# Substitutions in a nanobody against phosphoglycolate phosphatase

The target is phosphoglycolate phosphatase from Burkholderiaceae: MPSPLPTPPREGRALISDCDGVLVDSEAIAERIVIDRLEALWQIEGVHDAIRPLLGMRTAVVLTEAAAALGRVISEEQIHSIREEIRARAGEAPQIPGAVEALQALPLLLACASNSDLDYVERVVARLGLDACFGGRLFTGDRVAQPKPAPDVYLAASRELRVPPAGCAVIEDSVTGARAALAAGMTVLGFTGSAHHPGERRAALREIGVHVTFERMSELPGLVERWLGDEFGVASEAGERAGSAA

The starting nanobody, numbered sequentially along its chain: DVQLVESGGGLVQPGGSLRLSCAASGFTFSVAIMGWFRQAPGKEREFIGAIGGSGAYAFYAVSVKGRFTISRDNSKNTLYLQMNSLRPEDTAVYYCAAQLQTSQDPSDLSKYWGQGTLVTVSS

In silico complex, binder last:
């Protein structure tokens, strides 16, 4: 048999980053829009305090529960208008602290995978100055048959990058996205720092088999180094057993 | 026309130190992942370590961790390898490598190599 070329720890490996909740805090912009619109609609202050217990819920639920809590009404047309504003302004989402710095420092192949469409992800990546890091390796929900939690976007990434799923690690913040990555047979690094309730998010991610969670992006390079050293187990076997670590 | 030119190799006694340089041209150095490899006589090429574009983090093979340090100076388009506590087993040709995408095709990831510089660790 011919002698293989050496396989360094980073060769045959890729890190795939989610977009929303990992690169940008899309919940923060959505919350600001909801607060501003409801305060304007009802000509009041203090909407933030009223919606604080609702943070992390779907926008329509937040709107209807806020109306009930404040003795106000909101129409379906008003709900639709607010959701459209959130969608239109999604590109204003603030960056997740430390994400750009960590990704720019990592010495391995990087890609981005998202349920969002390509135009949105391209704008986020450009705004954050991550164009060169990802090199056009953007895998999006509008380009696959089934969105997360189906594994399609991650399998498309694995196939296009020519890195088998066992050689891929994923940064995910959501149960939906983590399920997709686990179903693809990949190692999941669960980011909780964008969650409104990080302890609850950590527990939910661990329940579905996410092997390791972290709260600050400054931890990411160390976790990647540990993953490259095979400290989290083989992804192909771990895809069914990843939740045993807590 | 990607070019990587290593320099700084030579003969050094066990326990000694040596610093290798790699001058890079023909690509945007500051965004490229850079790395060092070595090949001892009769052996396969071995990964030494890699450093990201910003220079903030480097990863190392177990065999050299704690003894070797990779750094880069993006203003000079130069990659460095500081080798300390050298052993006869470190005798090898040392190669600079760059990994960068040269097209819009995600599958077209090219790795570029220098010609290598010889390091001999001997009493």
């Amino acid at each position: 048999m011919p002698s293989p070329l050496p396989t360094p720890p980073r060769e045959g490996r890729a890190l795939i980053s989610d977009c929303d909740g990992v690169l940008v805090d899309s919940e923060a912009i959505a919350e600001r829009i909801v607060i501003d619109r409801l305060e304007a609609l009802w000509q009041i202050e203090g909407v933030h305090d009223a919606i604080r217990p609702l943070l992390g819920m779907r926008t329509a639920v937040v709107l209807t529960e806020a109306a009930a809590a404040l003795g106000r009404v909101i129409s379906e047309e008003q709900i639709h208008s607010i959701r459209e504003e959130i969608r239109a302004r999604a590109g204003e989402a603030p960056q997740i602290p430390g994400a750009v710095e960590a990704l720019q420092a990592l010495p391995l192949l990087l890609a981005c995978a998202s349920n969002s469409d390509l135009d949105y992800v391209e704008r986020v990546v450009a705004r954050l100055g991550l164009d060169a890091c990802f090199g056009g390796r953007l895998f999006t929900g509008d380009r696959v048959a089934q969105p997360k939690p189906a594994p399609d976007v991650y399998l498309a990434a694995s196939r296009e990058l020519r890195v088998p799923p066992a050689g891929c690690a994923v940064i995910e913040d959501s149960v939906t996205g983590a399920r997709a990555a686990l179903a693809a047979g990949m190692t999941v690094l669960g980011f909780t720092g964008s969650a409104h309730h990080p302890g609850e998010r950590r527990a939910a991610l661990r329940e579905i088999g996410v092997h390791v969670t972290f709260e600050r992006m400054s931890e990411l390079p160390g976790l990647v180094e540990r993953w490259l050293g095979d400290e989290f187990g083989v992804a192909s076997e771990a895809g069914e057993r990843a939740g045993s670590a807590a | 026309d990607v070019q990587l030119v290593e320099s700084g190799g030579g003969l050094v006694q066990p326990g000694g130190s040596l610093r290798l340089s790699c001058a890079a041209s023909g690509f945007t150095f500051s965004v490229a992942i850079m790395g060092w490899f070595r090949q001892a006589p009769g052996k396969e090429r071995e990964f030494i370590g890699a450093i990201g574009g910003s220079g903030a983090y480097a990863f190392y093979a177990v065999s050299v961790k704690g003894r070797f340090t990779i750094s880069r100076d993006n203003s000079k388009n130069t990659l460095y390898l500081q080798m300390n506590s050298l052993r006869p087993e470190d005798t090898a040709v040392y190669y600079c490598a760059a990994q960068l995408q040269t097209s819009q095709d995600p599958s077209d990831l090219s790795k570029y190599w220098g010609q290598g510089t010889l390091v001999t660790v001997s009493s």

All structures and outcomes here are computed predictions, and binding has not been measured.

## Round 1: A50->L/F59->T

With A50->L/F59->T in CDR2, predicted affinity falls sharply against the starting design, our first reference. There, binder A50 touches target R10 and P107, while F59 lies against target P107, V224, E225 and L228. The variant cannot be placed reliably, so crowding at 50 and lost nonpolar contact at 59 are only possible explanations.

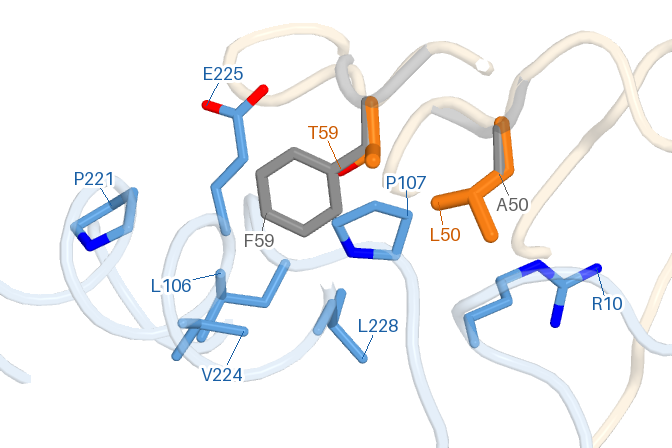
A50->L/F59->T overlaid on the earlier pose near target R10, P107 and E225, with old side chains gray, new ones orange and target residues blue. In every panel, a dashed line is a polar contact in that particular model; a bond that most other predictions lack is treated as absent in the text.

## Round 2: G53->R

G53->R is expected to give a stronger binder and becomes the reference. The CDR2 glycine only grazes target Q104, whereas arginine forms a backbone-to-backbone hydrogen bond with it and reaches target C133. The pose shifts, bringing binder Y57 against target E225. These gains apparently outweigh placing a positive charge near target R137.

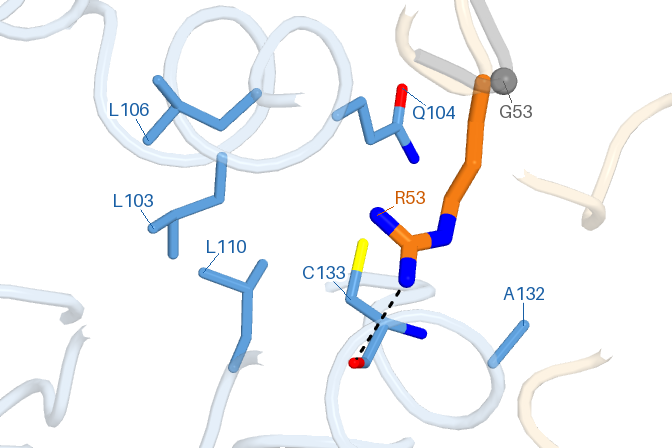
G53->R beside target Q104, A132 and C133.

## Round 3: A50->N/Y57->M

The A50->N/Y57->M variant is expected to be a much weaker binder. In the reference, binder A50 meets target P107, and Y57 rests on target A105, P221 and E225, hydrogen bonding to the last. Methionine lacks tyrosine's ring and hydroxyl, and asparagine adds polarity beside a proline. Either could hurt, but no trustworthy pose emerges to show how.

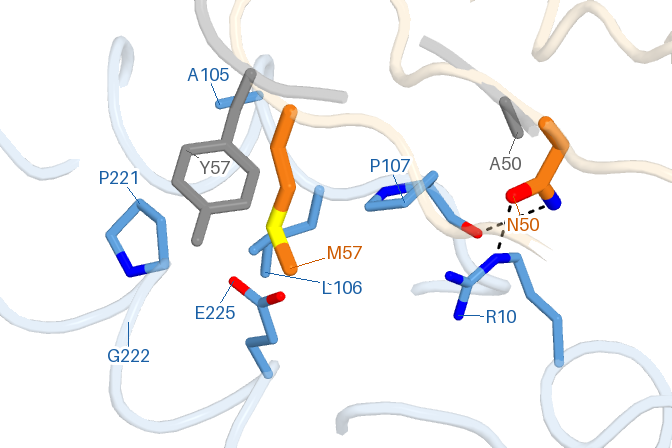
A50->N/Y57->M with target A105, P107, P221 and E225.

## Round 4: S54->D/Y57->M

Predicted affinity drops steeply with S54->D/Y57->M. Binder S54 normally sits against target Q104, their backbones hydrogen bonded, and the variant's placement is again uncertain. Two heavy losses sharing M57 cast suspicion on it, although neither isolates it, and a charge at 54 may also be costly.

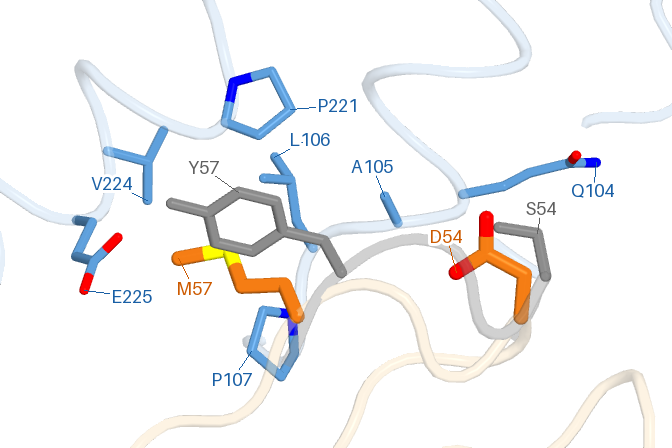
S54->D/Y57->M with target Q104, A105, P221 and E225.

## Round 5: Q101->Y/P106->M

In CDR3, Q101->Y/P106->M lowers predicted affinity. Binder Q101 hydrogen bonds to target R137; tyrosine bonds to it through the backbone and leans on target L109 and R137. Methionine contacts target R137, E160 and L161, where proline only skims the latter two. Meanwhile binder L109 loses contact with target L109, suggesting that added bulk can displace existing packing.

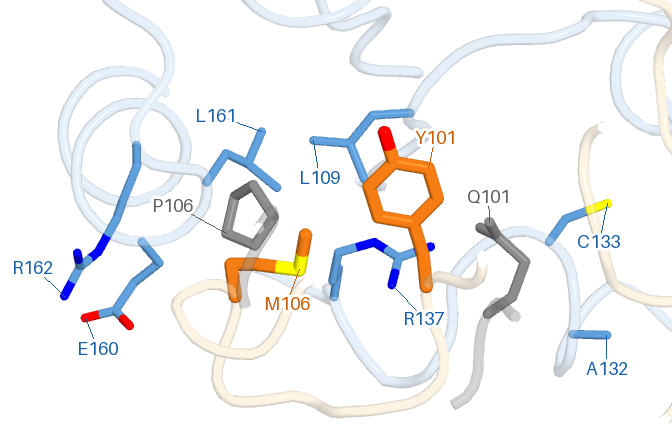
Q101->Y/P106->M near target L109, R137, E160 and L161.

## Round 6: R53->Q/S110->N

Predicted affinity rises with R53->Q/S110->N, and both substitutions enter the reference. Glutamine keeps the backbone hydrogen bond to target Q104 and settles against that residue instead of C133. Removing a positive charge near target R137 may help. Binder position 110 has no persistent target contact before or after, but an indirect contribution cannot be excluded.

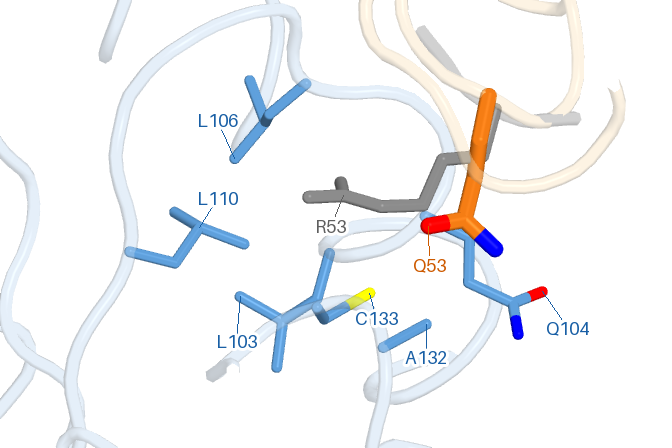
R53->Q beside target Q104 and C133.

## Round 7: V31->F/F59->N

A far weaker binder is expected from V31->F/F59->N. Position 31 in CDR1 touches target A132 either way. Asparagine at 59, however, trades the ring's contacts with target L106, P107, V224, E225 and L228 for a hydrogen bond to target R10. Binder A50 and Q53 also lose packing, while Q53 and Q101 gain hydrogen bonds to the target backbone at A132 and G135. The new polar contacts seem a poor exchange for covering a largely hydrophobic patch.

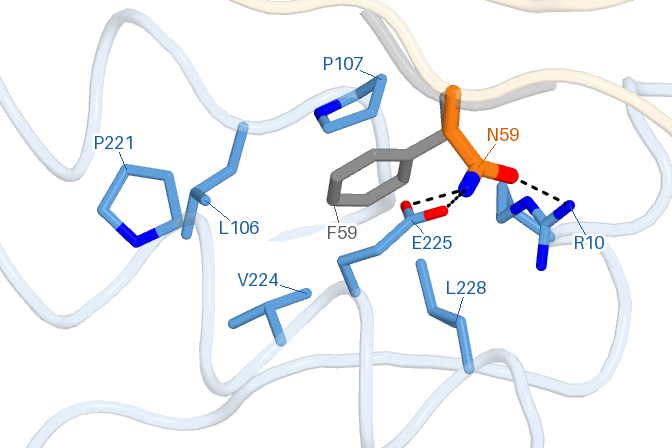
F59->N among target R10, P107, V224, E225 and L228.

## Round 8: P106->I/L109->W

P106->I/L109->W leaves predicted affinity about level, so the reference stays. Isoleucine brushes target L109, E160 and L161, where proline brushes E160. In a shifted pose, tryptophan gives up leucine's packing on target L109 for faint contact with target R10 and E11. These CDR3 positions appear to have some latitude.

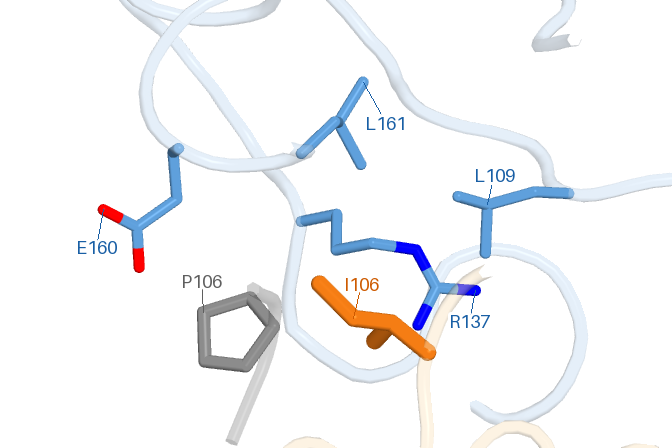
P106->I near target L109, E160 and L161, with the old binder overlaid on the new pose.

## Round 9: I51->L/Y57->T

I51->L/Y57->T is expected to weaken binding. Binder position 51 remains at the fringe of target P107. Threonine at 57 scarcely reaches target A105 and P221 and lacks the hydrogen bond to E225, and binder F59 loses contact with target L106. Threonine has a hydroxyl too, but is probably too short to stand in for tyrosine.

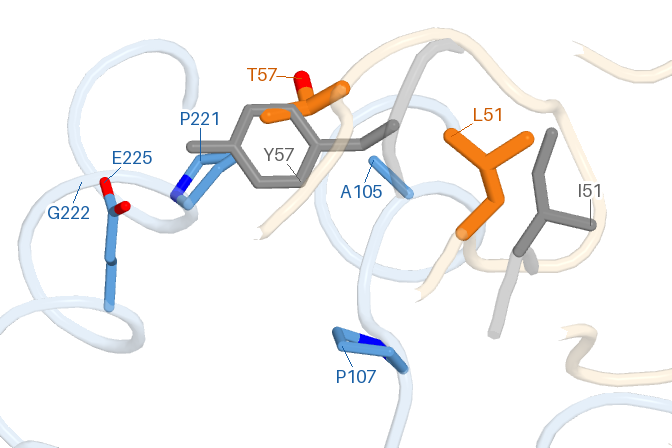
I51->L/Y57->T with target A105, P107, P221 and E225.

## Round 10: T102->Q

Predicted affinity hardly moves with T102->Q, which is not kept. This CDR3 threonine grazes target G135, and the longer glutamine adds only a glancing contact with target A132, as befits a position on the rim of the interface.

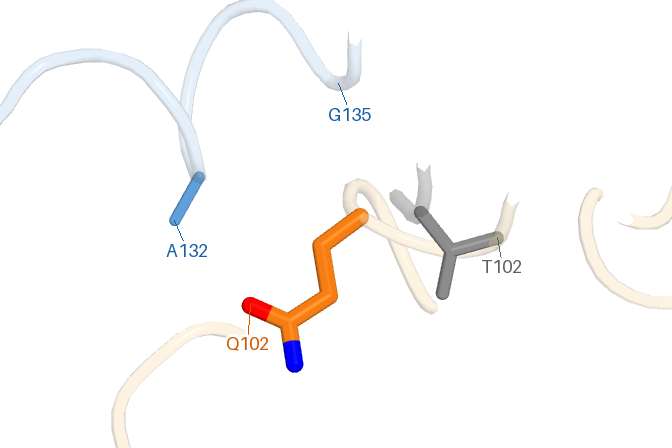
T102->Q beside target A132 and G135.

## Round 11: A56->D/L109->W

With A56->D/L109->W, predicted affinity falls. Binder position 56 touches target A105 only lightly in both designs, while tryptophan keeps the contact with target L109 and adds R137 and L161. The contacts do not explain the loss, though the new charge in CDR2 is a candidate.

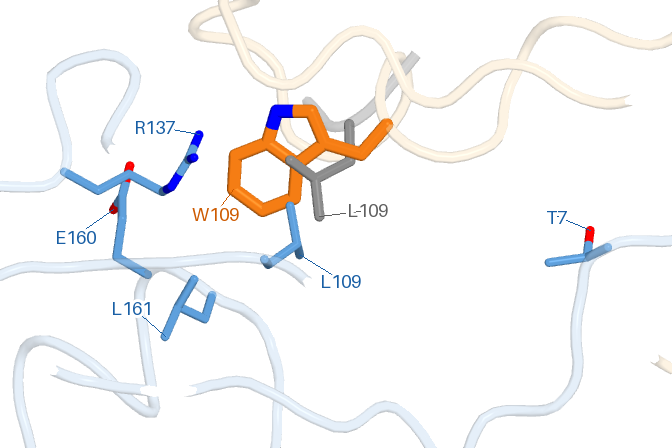
Binder L109->W near target L109, R137 and L161.

## Round 12: F59->W/S107->D

F59->W/S107->D brings a large fall in predicted affinity. Tryptophan retains target P107, E225 and L228 and adds R10, but loses L106 and V224. Aspartate forms a salt bridge with target R162, where serine has no lasting contact. The larger ring may fit poorly, or the charge may be costly near target E160; this pair cannot separate the two.

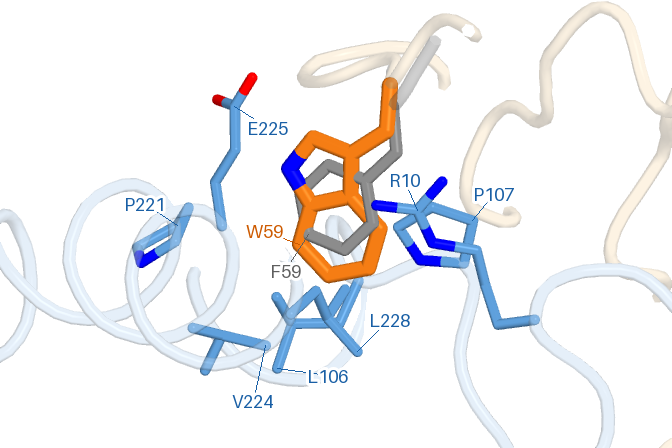
F59->W among target R10, L106, P107, V224 and E225.

## Round 13: I51->S/Y57->F

The I51->S/Y57->F variant is expected to bind about as well as the reference, which stays. Serine, like isoleucine, just skims target P107, and binder F47 loses contact with target R10. Phenylalanine lies against target A105, P221 and E225 without tyrosine's hydrogen bond, suggesting that the ring matters more than the hydroxyl.

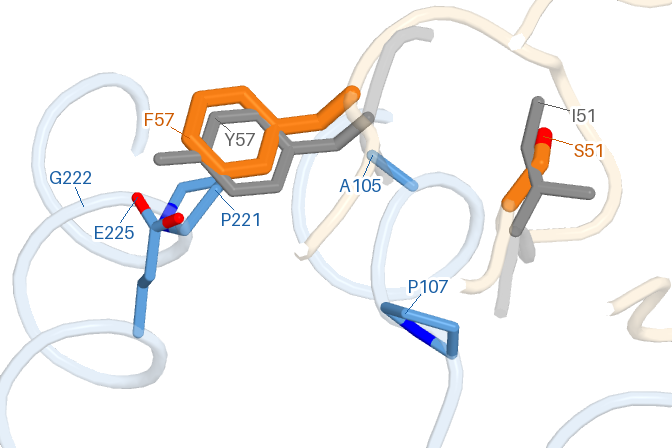
I51->S/Y57->F with target A105, P107, P221 and E225.

## Round 14: Y57->L/L109->W

A weaker binder is predicted for Y57->L/L109->W. Leucine contacts target A105, P107, P221 and E225 but loses the hydrogen bond, and tryptophan meets target R10 instead of L109. Although binder A56 gains target A105, binder A50 and F59 both come away from target P107, and F59 from L106 too. Since W109 is tolerated in round 8, losing the ring at 57 is the likelier cause.

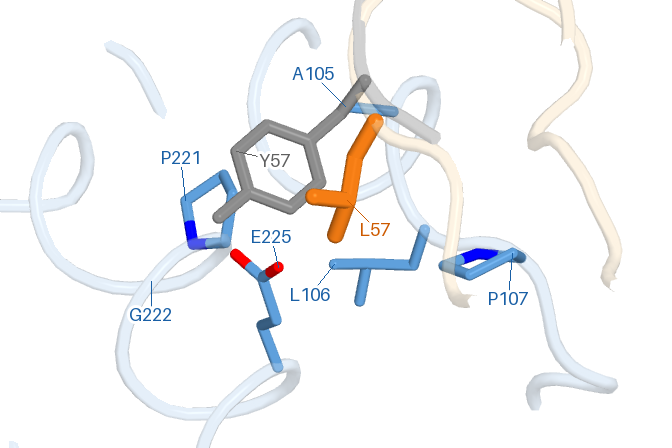
Y57->L with target A105, P107, P221 and E225.

## Round 15: Q53->R/L109->W

Q53->R/L109->W makes little difference to predicted affinity, and neither substitution is kept. Arginine preserves the backbone bond to target Q104 while moving its packing to C133. Tryptophan stays on target L109, which binder Q101 now also touches. This cautions against attributing round 6 to charge removal alone.

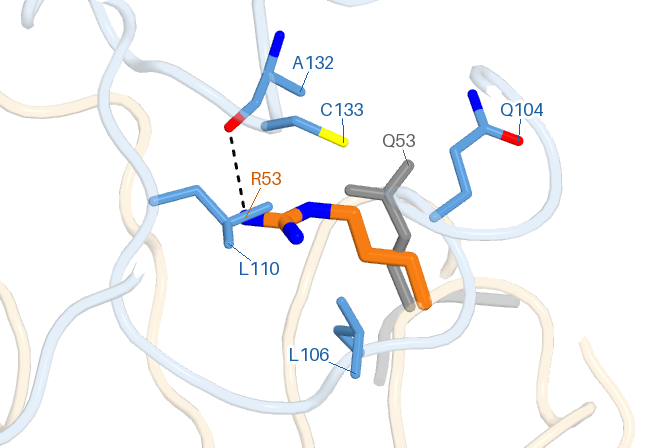
Q53->R beside target Q104 and C133.

## Round 16: F59->L/Q99->F

With F59->L/Q99->F, predicted affinity rises, and both substitutions are kept. Leucine covers less than phenylalanine but maintains contact with target P107 and E225. In CDR3, F99 rests against target P8, where glutamine only brushes P8, P9 and L109, and binder Q101 gains packing on target G135. Aromatic rings pair well with proline, which may explain the gain, but neither substitution is tested alone.

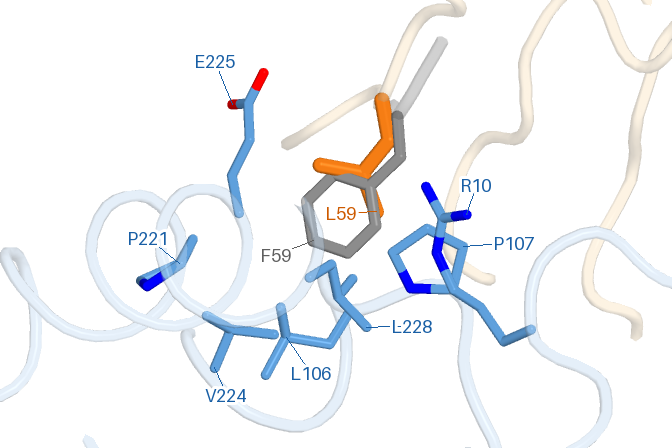
F59->L among target P107, V224, E225 and L228.

## The resulting design

The best design overall comes from round 16. It carries G53->Q/F59->L/Q99->F/S110->N relative to the start and is expected to be a much stronger binder.

Its sequence: DVQLVESGGGLVQPGGSLRLSCAASGFTFSVAIMGWFRQAPGKEREFIGAIGQSGAYALYAVSVKGRFTISRDNSKNTLYLQMNSLRPEDTAVYYCAAFLQTSQDPSDLNKYWGQGTLVTVSS

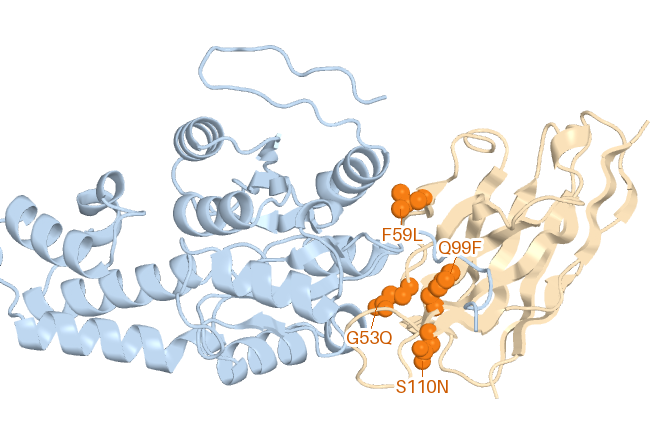
The whole final complex, with the target pale blue, the binder pale orange and side chains that differ from the start as orange spheres.

## What this target wants from a binder

The predictions favor a CDR2 fitted closely to target residues Q104 to P107 and the helix bearing P221 and E225. Binder positions 52 to 54 supply backbone hydrogen bonds, with glutamine or arginine preferred to glycine at 53. Position 57 does best with tyrosine or phenylalanine, and 59 with a hydrophobic side chain such as leucine or phenylalanine. Nearby, binder K65 forms a salt bridge with target E225.

In CDR3, the favored design places an aromatic ring at 99 against target P8 and keeps Q101 hydrogen bonded to target G135 and R137. Binder positions 51, 102, 106 and 109 tolerate some change without an evident gain.

The predictions disfavor variants with small polar residues or tryptophan at 59, nonaromatic residues at 57, larger residues at 50, or aspartate at 54, 56 or 107. Each of these warnings rests on paired substitutions, so individual blame is uncertain. An added hydrogen bond or salt bridge is no assurance of higher predicted affinity, especially when packing around CDR2 is lost.